User: The target is an SRPBCC family protein from Gemmatimonadota, possibly just one domain: MHIYQLRATQTLPIDIHTAWGFFSDPRNLQHITPSDMDFVITSPVPSQIHTGLFISYRLRVPPGVPLRWWTEIKHVEAPSRFVDEQRAGPYRLWYHEHRFTEVDDGVEVEDIVHYALPLGWFGRLAHWLFVRRQLQQIFHFRRQVLDERFPVDHTLETKATA

The starting minibinder is: DEDEEEEEEEMKKIIKKNKKAVRRILRAIEKHKDVIKAAEAVSEILEENGFEVDFDVAVFMMANARQFPTYKLLN

Co-folded model of the target and the binder:
């Protein structure tokens, strides 16, 4: 089994408790996932995550075949860290660590994903051909949405004159 | 970079060992723009090559493939 790693780091001009409140609410994942994936949470979701929380998602692919993911929330250390791990879904392995670190100009948000694909040599080939690029695009979209949602404060002043 | 070069060499080895199956899979992806039809065709090829295929996984793979052209591996 070959295990891949994806790392993404982004600094947002917010305090760590604002970051925790946003990223630890699974409903916000829907807003930072590309809309063409038709991503929907299908389980009850509390206002705050806890270790052992089980969340289910549905993704629809045109013309409407549902794909399901079941995620367990692990290692919740508010406000600095939590893990989401696929317990059932299309990956053979998916382990996603979220880290939040206070820095001089806000909070550094880090995503560290360890993942593996099923189907042996075909999974390796599929990753090389298209799965890696899709993941990069998802995290690129996520970065753009977060920059738009949490702009530097002088953007609000500029908006008032536009 | 060394990681990209190593991965490319490994992919060339996979393609060489499985040349017929790889060509059939890539042609099926190109032929079938419908994700479900592509998943059906690719699943059949994979099963002929000894895989047990969960159809939801095949659909997931084809949804990913649909977003990117898979062009350079057909000789």
């Amino acid at each position: 089994m070959h295990i891949y790693q994806l790392r993404a780091t982004q600094t947002l001009p917010i305090d760590i408790h604002t970051a925790w409140g946003f990223f630890s609410d699974p409903r916000n994942l829907q807003h930072i996932t590309p809309s063409d994936m038709d991503f929907v949470i299908t389980s009850p979701v509390p206002s705050q995550i806890h270790t052992g929380l089980f969340i289910s998602y549905r993704l629809r692919v045109p013309p409407g075949v549902p794909l399901r993911w079941w995620t367990e929330i692990k290692h919740v250390e508010a406000p600095s860290r939590f893990v989401d791990e696929q317990r059932a879904g299309p990956y053979r392995l998916w382990y996603h660590e979220h880290r939040f670190t206070e820095v001089d100009d806000g909070v550094e948000v880090e995503d560290i994903v360890h993942y593996a694909l099923p189907l042996g040599w075909f999974g390796r080939l599929a990753h090389w051909l298209f799965v890696r690029r899709q993941l990069q695009q998802i995290f690129h979209f996520r970065r753009q949405v977060l920059d738009e949602r949490f702009p530097v404060d002088h953007t609000l002043e500029t908006k008032a004159t536009a | 970079d060394e990681d990209e070069e190593e991965e490319e060499e490994e992919m060339k080895k996979i393609i060489k060992k499985n040349k017929k199956a790889v060509r059939r899979i890539l042609r099926a992806i190109e032929k079938h723009k419908d994700v479900i039809k592509a998943a059906e065709a690719v699943s059949e090829i994979l099963e002929e090559n000894g895989f047990e295929v969960d159809f939801d996984v095949a659909v997931f793979m084809m949804a990913n493939a649909r977003q990117f052209p898979t062009y350079k591996l057909l000789n």

Where do they meet?

Advisor: Mostly along a hydrophobic, largely helical stretch of the target from L117 to Q137, with a second patch from V61 to L67. All structures and binding outcomes here are computed predictions, and none comes from an assay. Each mutant carries swaps in the binder and is compared with the incumbent, the best design so far.

User: What about E to Y at position 7, N to Q at 18 and A to P at 65?

Advisor: Binder E7 meets target W128 and R132, N18 hydrogen-bonds to target W121, and A65 touches target F130. The mutant is predicted to be very harmful. No reliable pose emerges; proline may disrupt helix 3, but its effect isn't isolated.

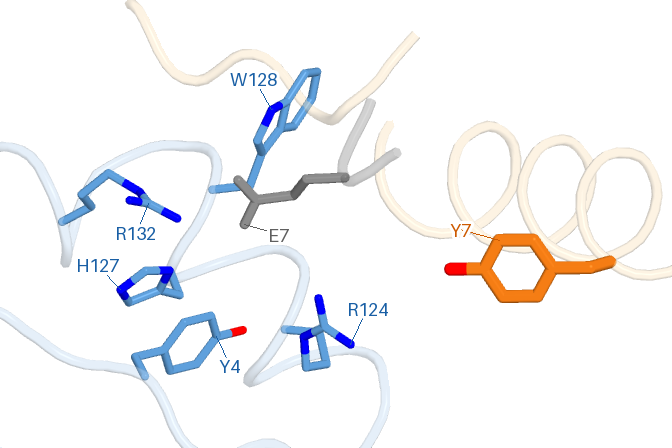
E to Y at position 7, overlaid on the earlier pose near target W128 and R132, with the old side chain gray, the new orange and the target blue. In every panel, a dashed line is a polar contact in that particular model; some don't hold up in repeat predictions, and the text doesn't count them.

User: E to I at position 7, V to W at 42 and V to L at 57?

Advisor: Binder E7 pairs with target R132, V42 grazes target F122, and V57 rests on target P118. These swaps are predicted to be harmful. The salt bridge goes, while binder W42 and L57 reach more of the target, so extra contact alone seems insufficient.

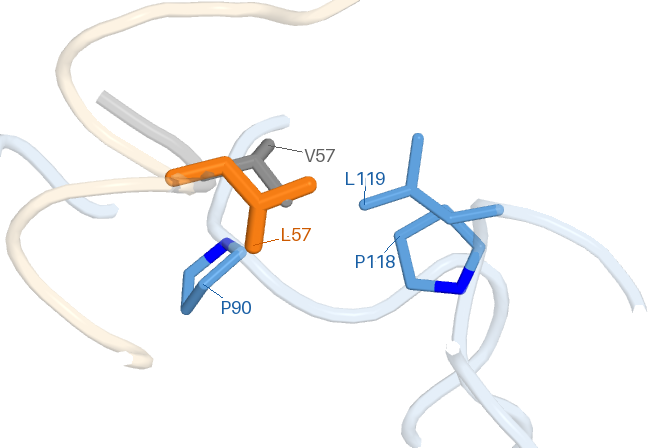
V to L at position 57, with target P90, P118 and L119.

User: F to D at position 68?

Advisor: This loop residue lies against target F130, R133, Q134 and Q137. The swap is predicted to be harmless, leaving the incumbent in place. Aspartate still touches F130 and forms a salt bridge with R133, perhaps offsetting the lost ring.

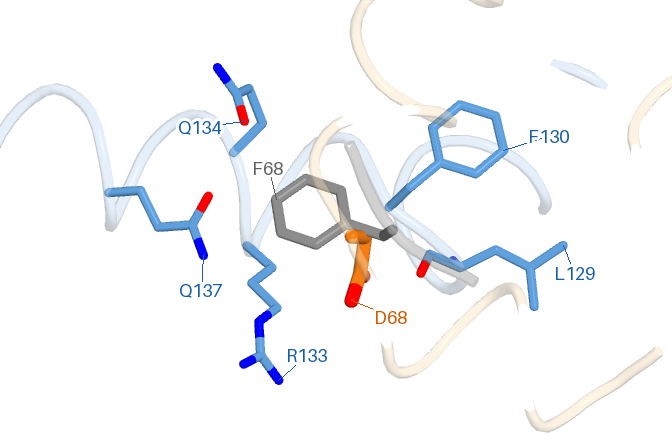
F to D at position 68, with target F130 and R133.

User: F to A at position 68?

Advisor: That removes the same ring from the same four neighbors. It too is predicted to be harmless. Alanine only brushes them, suggesting that neither ring nor charge is needed here.

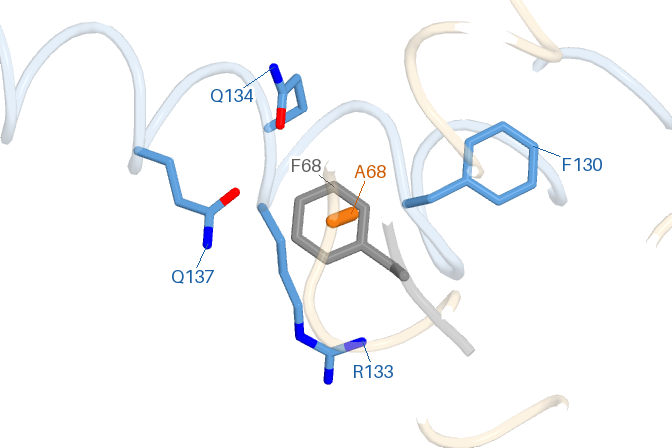
F to A at position 68, with target F130, R133, Q134 and Q137.

User: V to I at position 42, L to V at 46 and D to G at 56?

Advisor: Binder V42 grazes target F122, L46 packs against it, and D56 touches target L67. Together they are predicted to be very harmful. Binder V46 touches target L119 and F122, but positions 42 and 56 keep little or no contact. Glycine and β-branched residues may destabilize these helices.

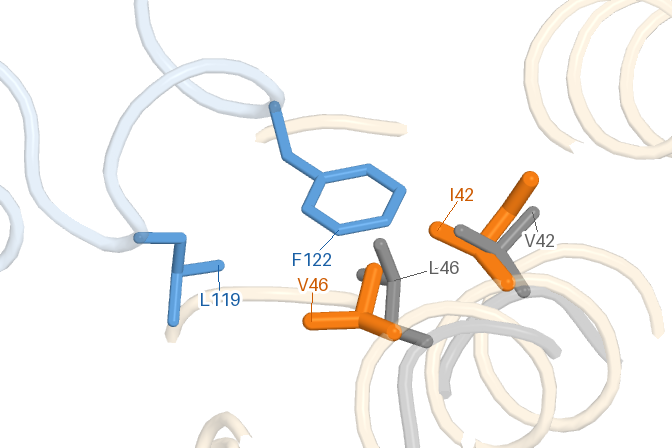
L to V at position 46 and V to I at 42, with target L119 and F122.

User: I to F at position 15, V to W at 59 and M to W at 61?

Advisor: Respectively, they touch target L125; V65 and L67; and L117, P118 and A126. This combination is predicted to be severely harmful. Both tryptophans find contacts, but binder F15 scarcely reaches target L125 and binder I36 loses its partners. Three large rings may crowd the interface.

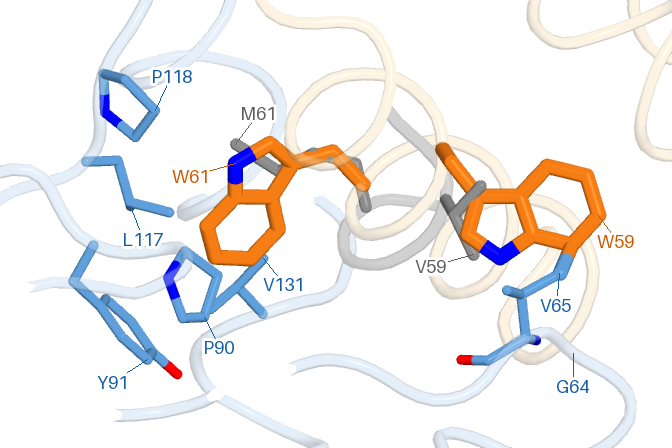
M to W at position 61 and V to W at 59, with target V65, Y91, L117 and P118.

User: V to A at position 53?

Advisor: This loop valine only skims target L119. Shortening it is predicted to be harmful. Alanine makes no lasting contact, and binder M61 loses target P118, so valine may support the neighboring packing.

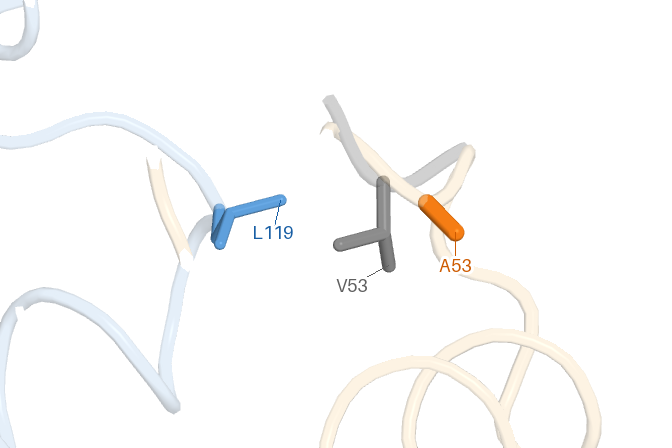
V to A at position 53, with target L119.

User: E to L at position 7, M to R at 11 and N to H at 64?

Advisor: Binder E7 meets target W128 and R132; M11 covers target R124, L125 and W128; N64 touches target F130, V131 and Q134. The set is predicted to be very harmful. Binder L7 shifts toward target Y4 and H127, and H64 keeps its neighbors, but R11 retains only target W128. A positive charge may suit this greasy, arginine-flanked patch poorly.

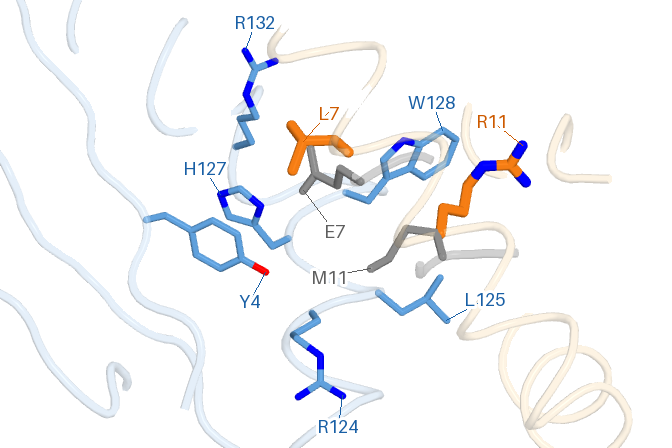
E to L at position 7 and M to R at 11, with target R124, L125, W128 and R132.

User: E to K at position 7?

Advisor: The glutamate lies on target W128 and pairs with R132. Reversing its charge is predicted to be harmless, and the incumbent stays. Lysine holds no stable contact, so that salt bridge appears dispensable.

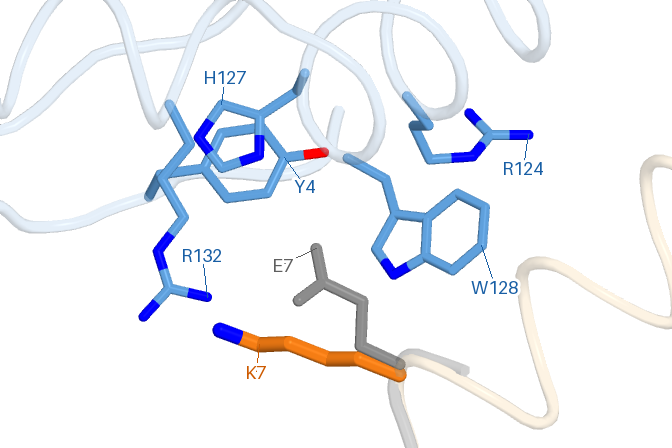
E to K at position 7, with target W128 and R132.

User: E to A at position 7, L to V at 46 and L to A at 73?

Advisor: Besides E7's contacts with target W128 and R132, this affects L46 on target F122 and L73 on target W128 and L129. The result is predicted to be very harmful. No dependable pose remains. Since position 7 tolerates lysine, the shortened leucines are likelier causes.

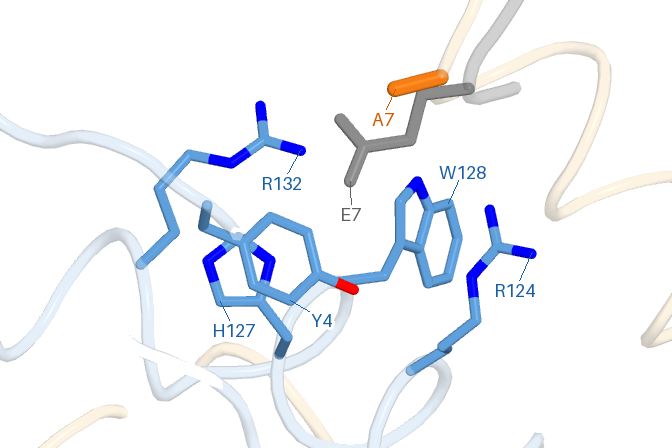
E to A at position 7, with target W128 and R132.

User: I to Y at position 36?

Advisor: This helix 2 residue sits on target P63 and V65. The swap is predicted to be helpful, and the mutant becomes the incumbent. Tyrosine only grazes target V65 and P66, but binder V35 now covers P63 and V65, and binder F60 gains target V61. The benefit may come from that repacking.

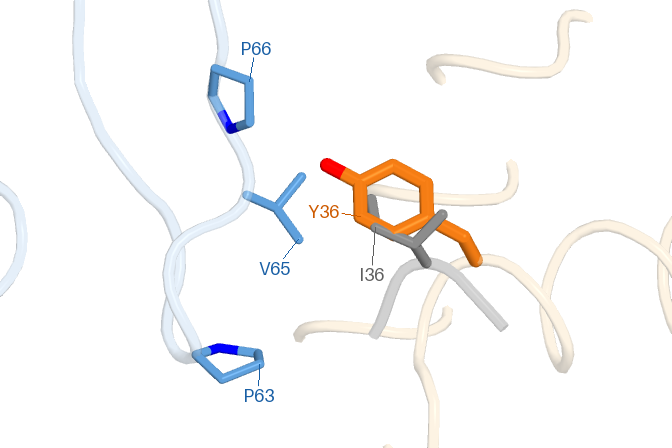
I to Y at position 36, with target P63, V65 and P66.

User: V to I at position 42, F to L at 51 and A to I at 65?

Advisor: Binder V42 skims target F122, F51 lies on target L119 and W121, and A65 meets target F130. The trio is predicted to be strongly harmful. Positions 51 and 65 keep their partners, while binder F60 loses target Y91. Altered side-chain shapes may disturb the fit, though no culprit stands out.

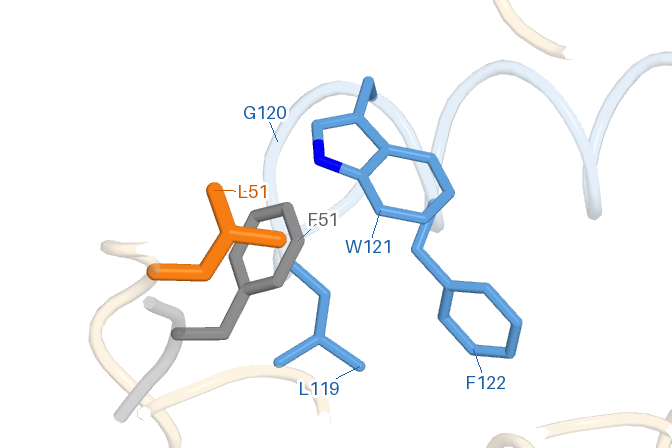
F to L at position 51, with target L119 and W121.

User: I to L at position 14, V to I at 53 and A to N at 63?

Advisor: Binder I14 touches target W121, V53 grazes target L119, and A63 sits against target V61 and V65. This is predicted to be very harmful. Binder L14 keeps W121 and I53 packs against L119, but binder N63 and V35 both lose target V65. A polar group may fit badly beside those valines.

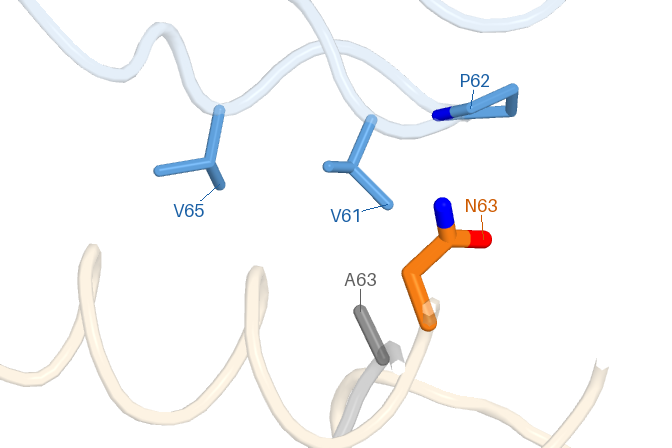
A to N at position 63, with target V61, P62 and V65.

User: E to G at position 10, F to I at 51 and M to N at 62?

Advisor: Binder E10 pairs with target R124, F51 covers target L119 and W121, and M62 brushes target F122. These are predicted to be highly harmful. Binder I51 keeps both partners, but G10 and N62 hold none. The missing salt bridge, lost hydrophobic bulk or a loosened helix could each contribute.

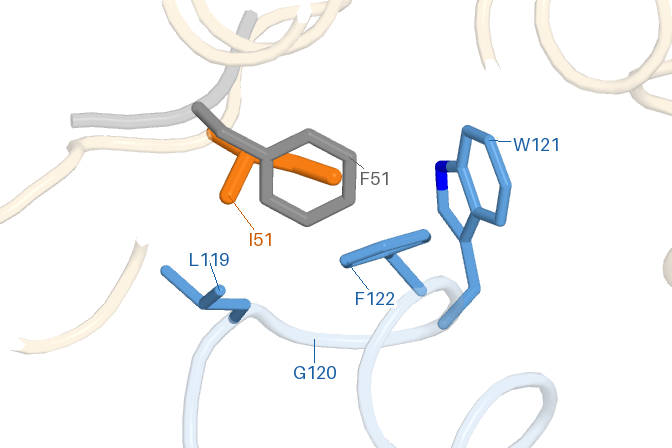
F to I at position 51, with target L119 and W121.

User: L to I at position 46, E to W at 52 and T to D at 70?

Advisor: Binder L46 rests on target F122, while E52 and T70 skim target L119 and L129, respectively. The mutant is predicted to be very harmful. Positions 46 and 52 keep similar contacts and D70 gains a salt bridge with target R133, so the contacts don't explain it.

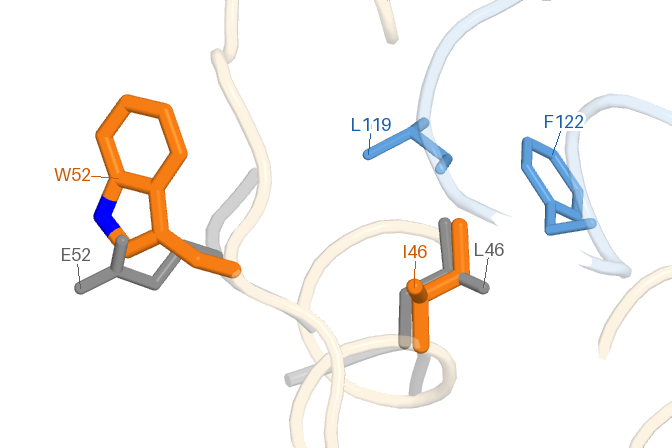
L to I at position 46 and E to W at 52, with target L119 and F122.

User: M to L at position 61, N to V at 64 and T to N at 70?

Advisor: Binder M61 touches target L117, P118 and A126; N64 meets target F130 and Q134; T70 grazes target L129. Together they are predicted to be helpful, giving a new incumbent that retains Y36. Binder L61 now lies against target F122 and F130, V64 adds target V131, and N70 brushes target R133. Better hydrophobic packing is plausible, but no single swap can be credited.

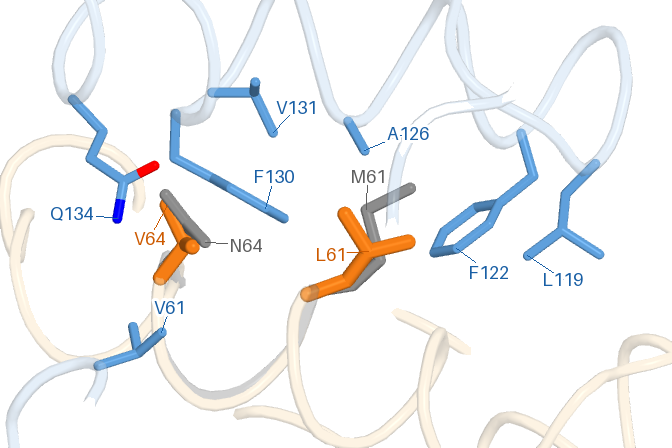
M to L at position 61 and N to V at 64, with target F122, F130, V131 and Q134.

User: M to S at position 11, N to S at 18 and A to E at 63?

Advisor: Binder M11 covers target R124, L125 and W128; N18 hydrogen-bonds to target W121; A63 touches target V61 and V65. The swaps are predicted to be harmful. Binder S11 keeps only W128, S18 loses the hydrogen bond, and E63 loses V65. Reduced hydrophobic cover may be responsible.

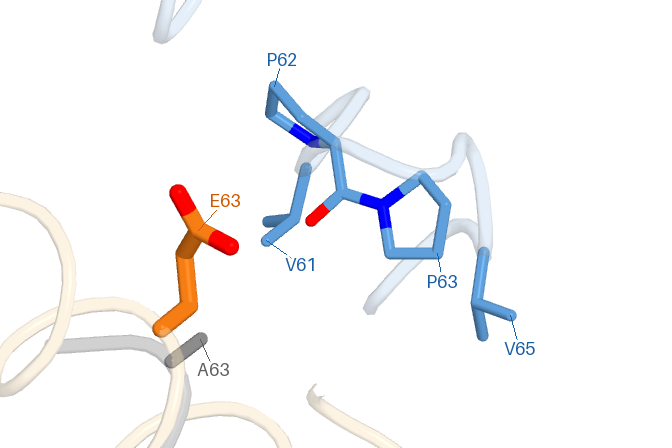
A to E at position 63, with target V61 and V65.

User: Which design comes out best?

Advisor: The one carrying Y36, L61, V64 and N70, predicted to bind better than the start, with a confidently modelled interface: DEDEEEEEEEMKKIIKKNKKAVRRILRAIEKHKDVYKAAEAVSEILEENGFEVDFDVAVFLMAVARQFPNYKLLN

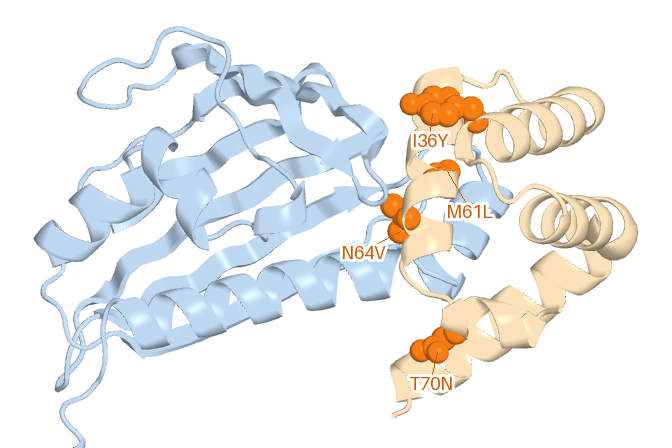
The final complex, with the target pale blue, the binder pale orange and the changed side chains as orange spheres.

User: What does this target want from a binder?

Advisor: The predictions favor closely fitted hydrophobic side chains. Binder M11, I14, I15 and V22 cover target W121, L125 and W128, with N18 hydrogen-bonding to W121. Binder L46 and F51 meet target L119, W121 and F122, apparently supported by V53. Binder L61 and V64 flank target F130. Binder V35, V59, F60 and a small A63 cover the patch around target V61 and V65, with tyrosine favored at position 36.

Positions 7 and 68 look tolerant, and their salt bridges optional. The predictions disfavor alanine at 53. Less certainly, because those swaps come in groups, they argue against polar residues at 11 or 63, replacing L46 or F51, several large rings at once, and glycine or proline within the helices.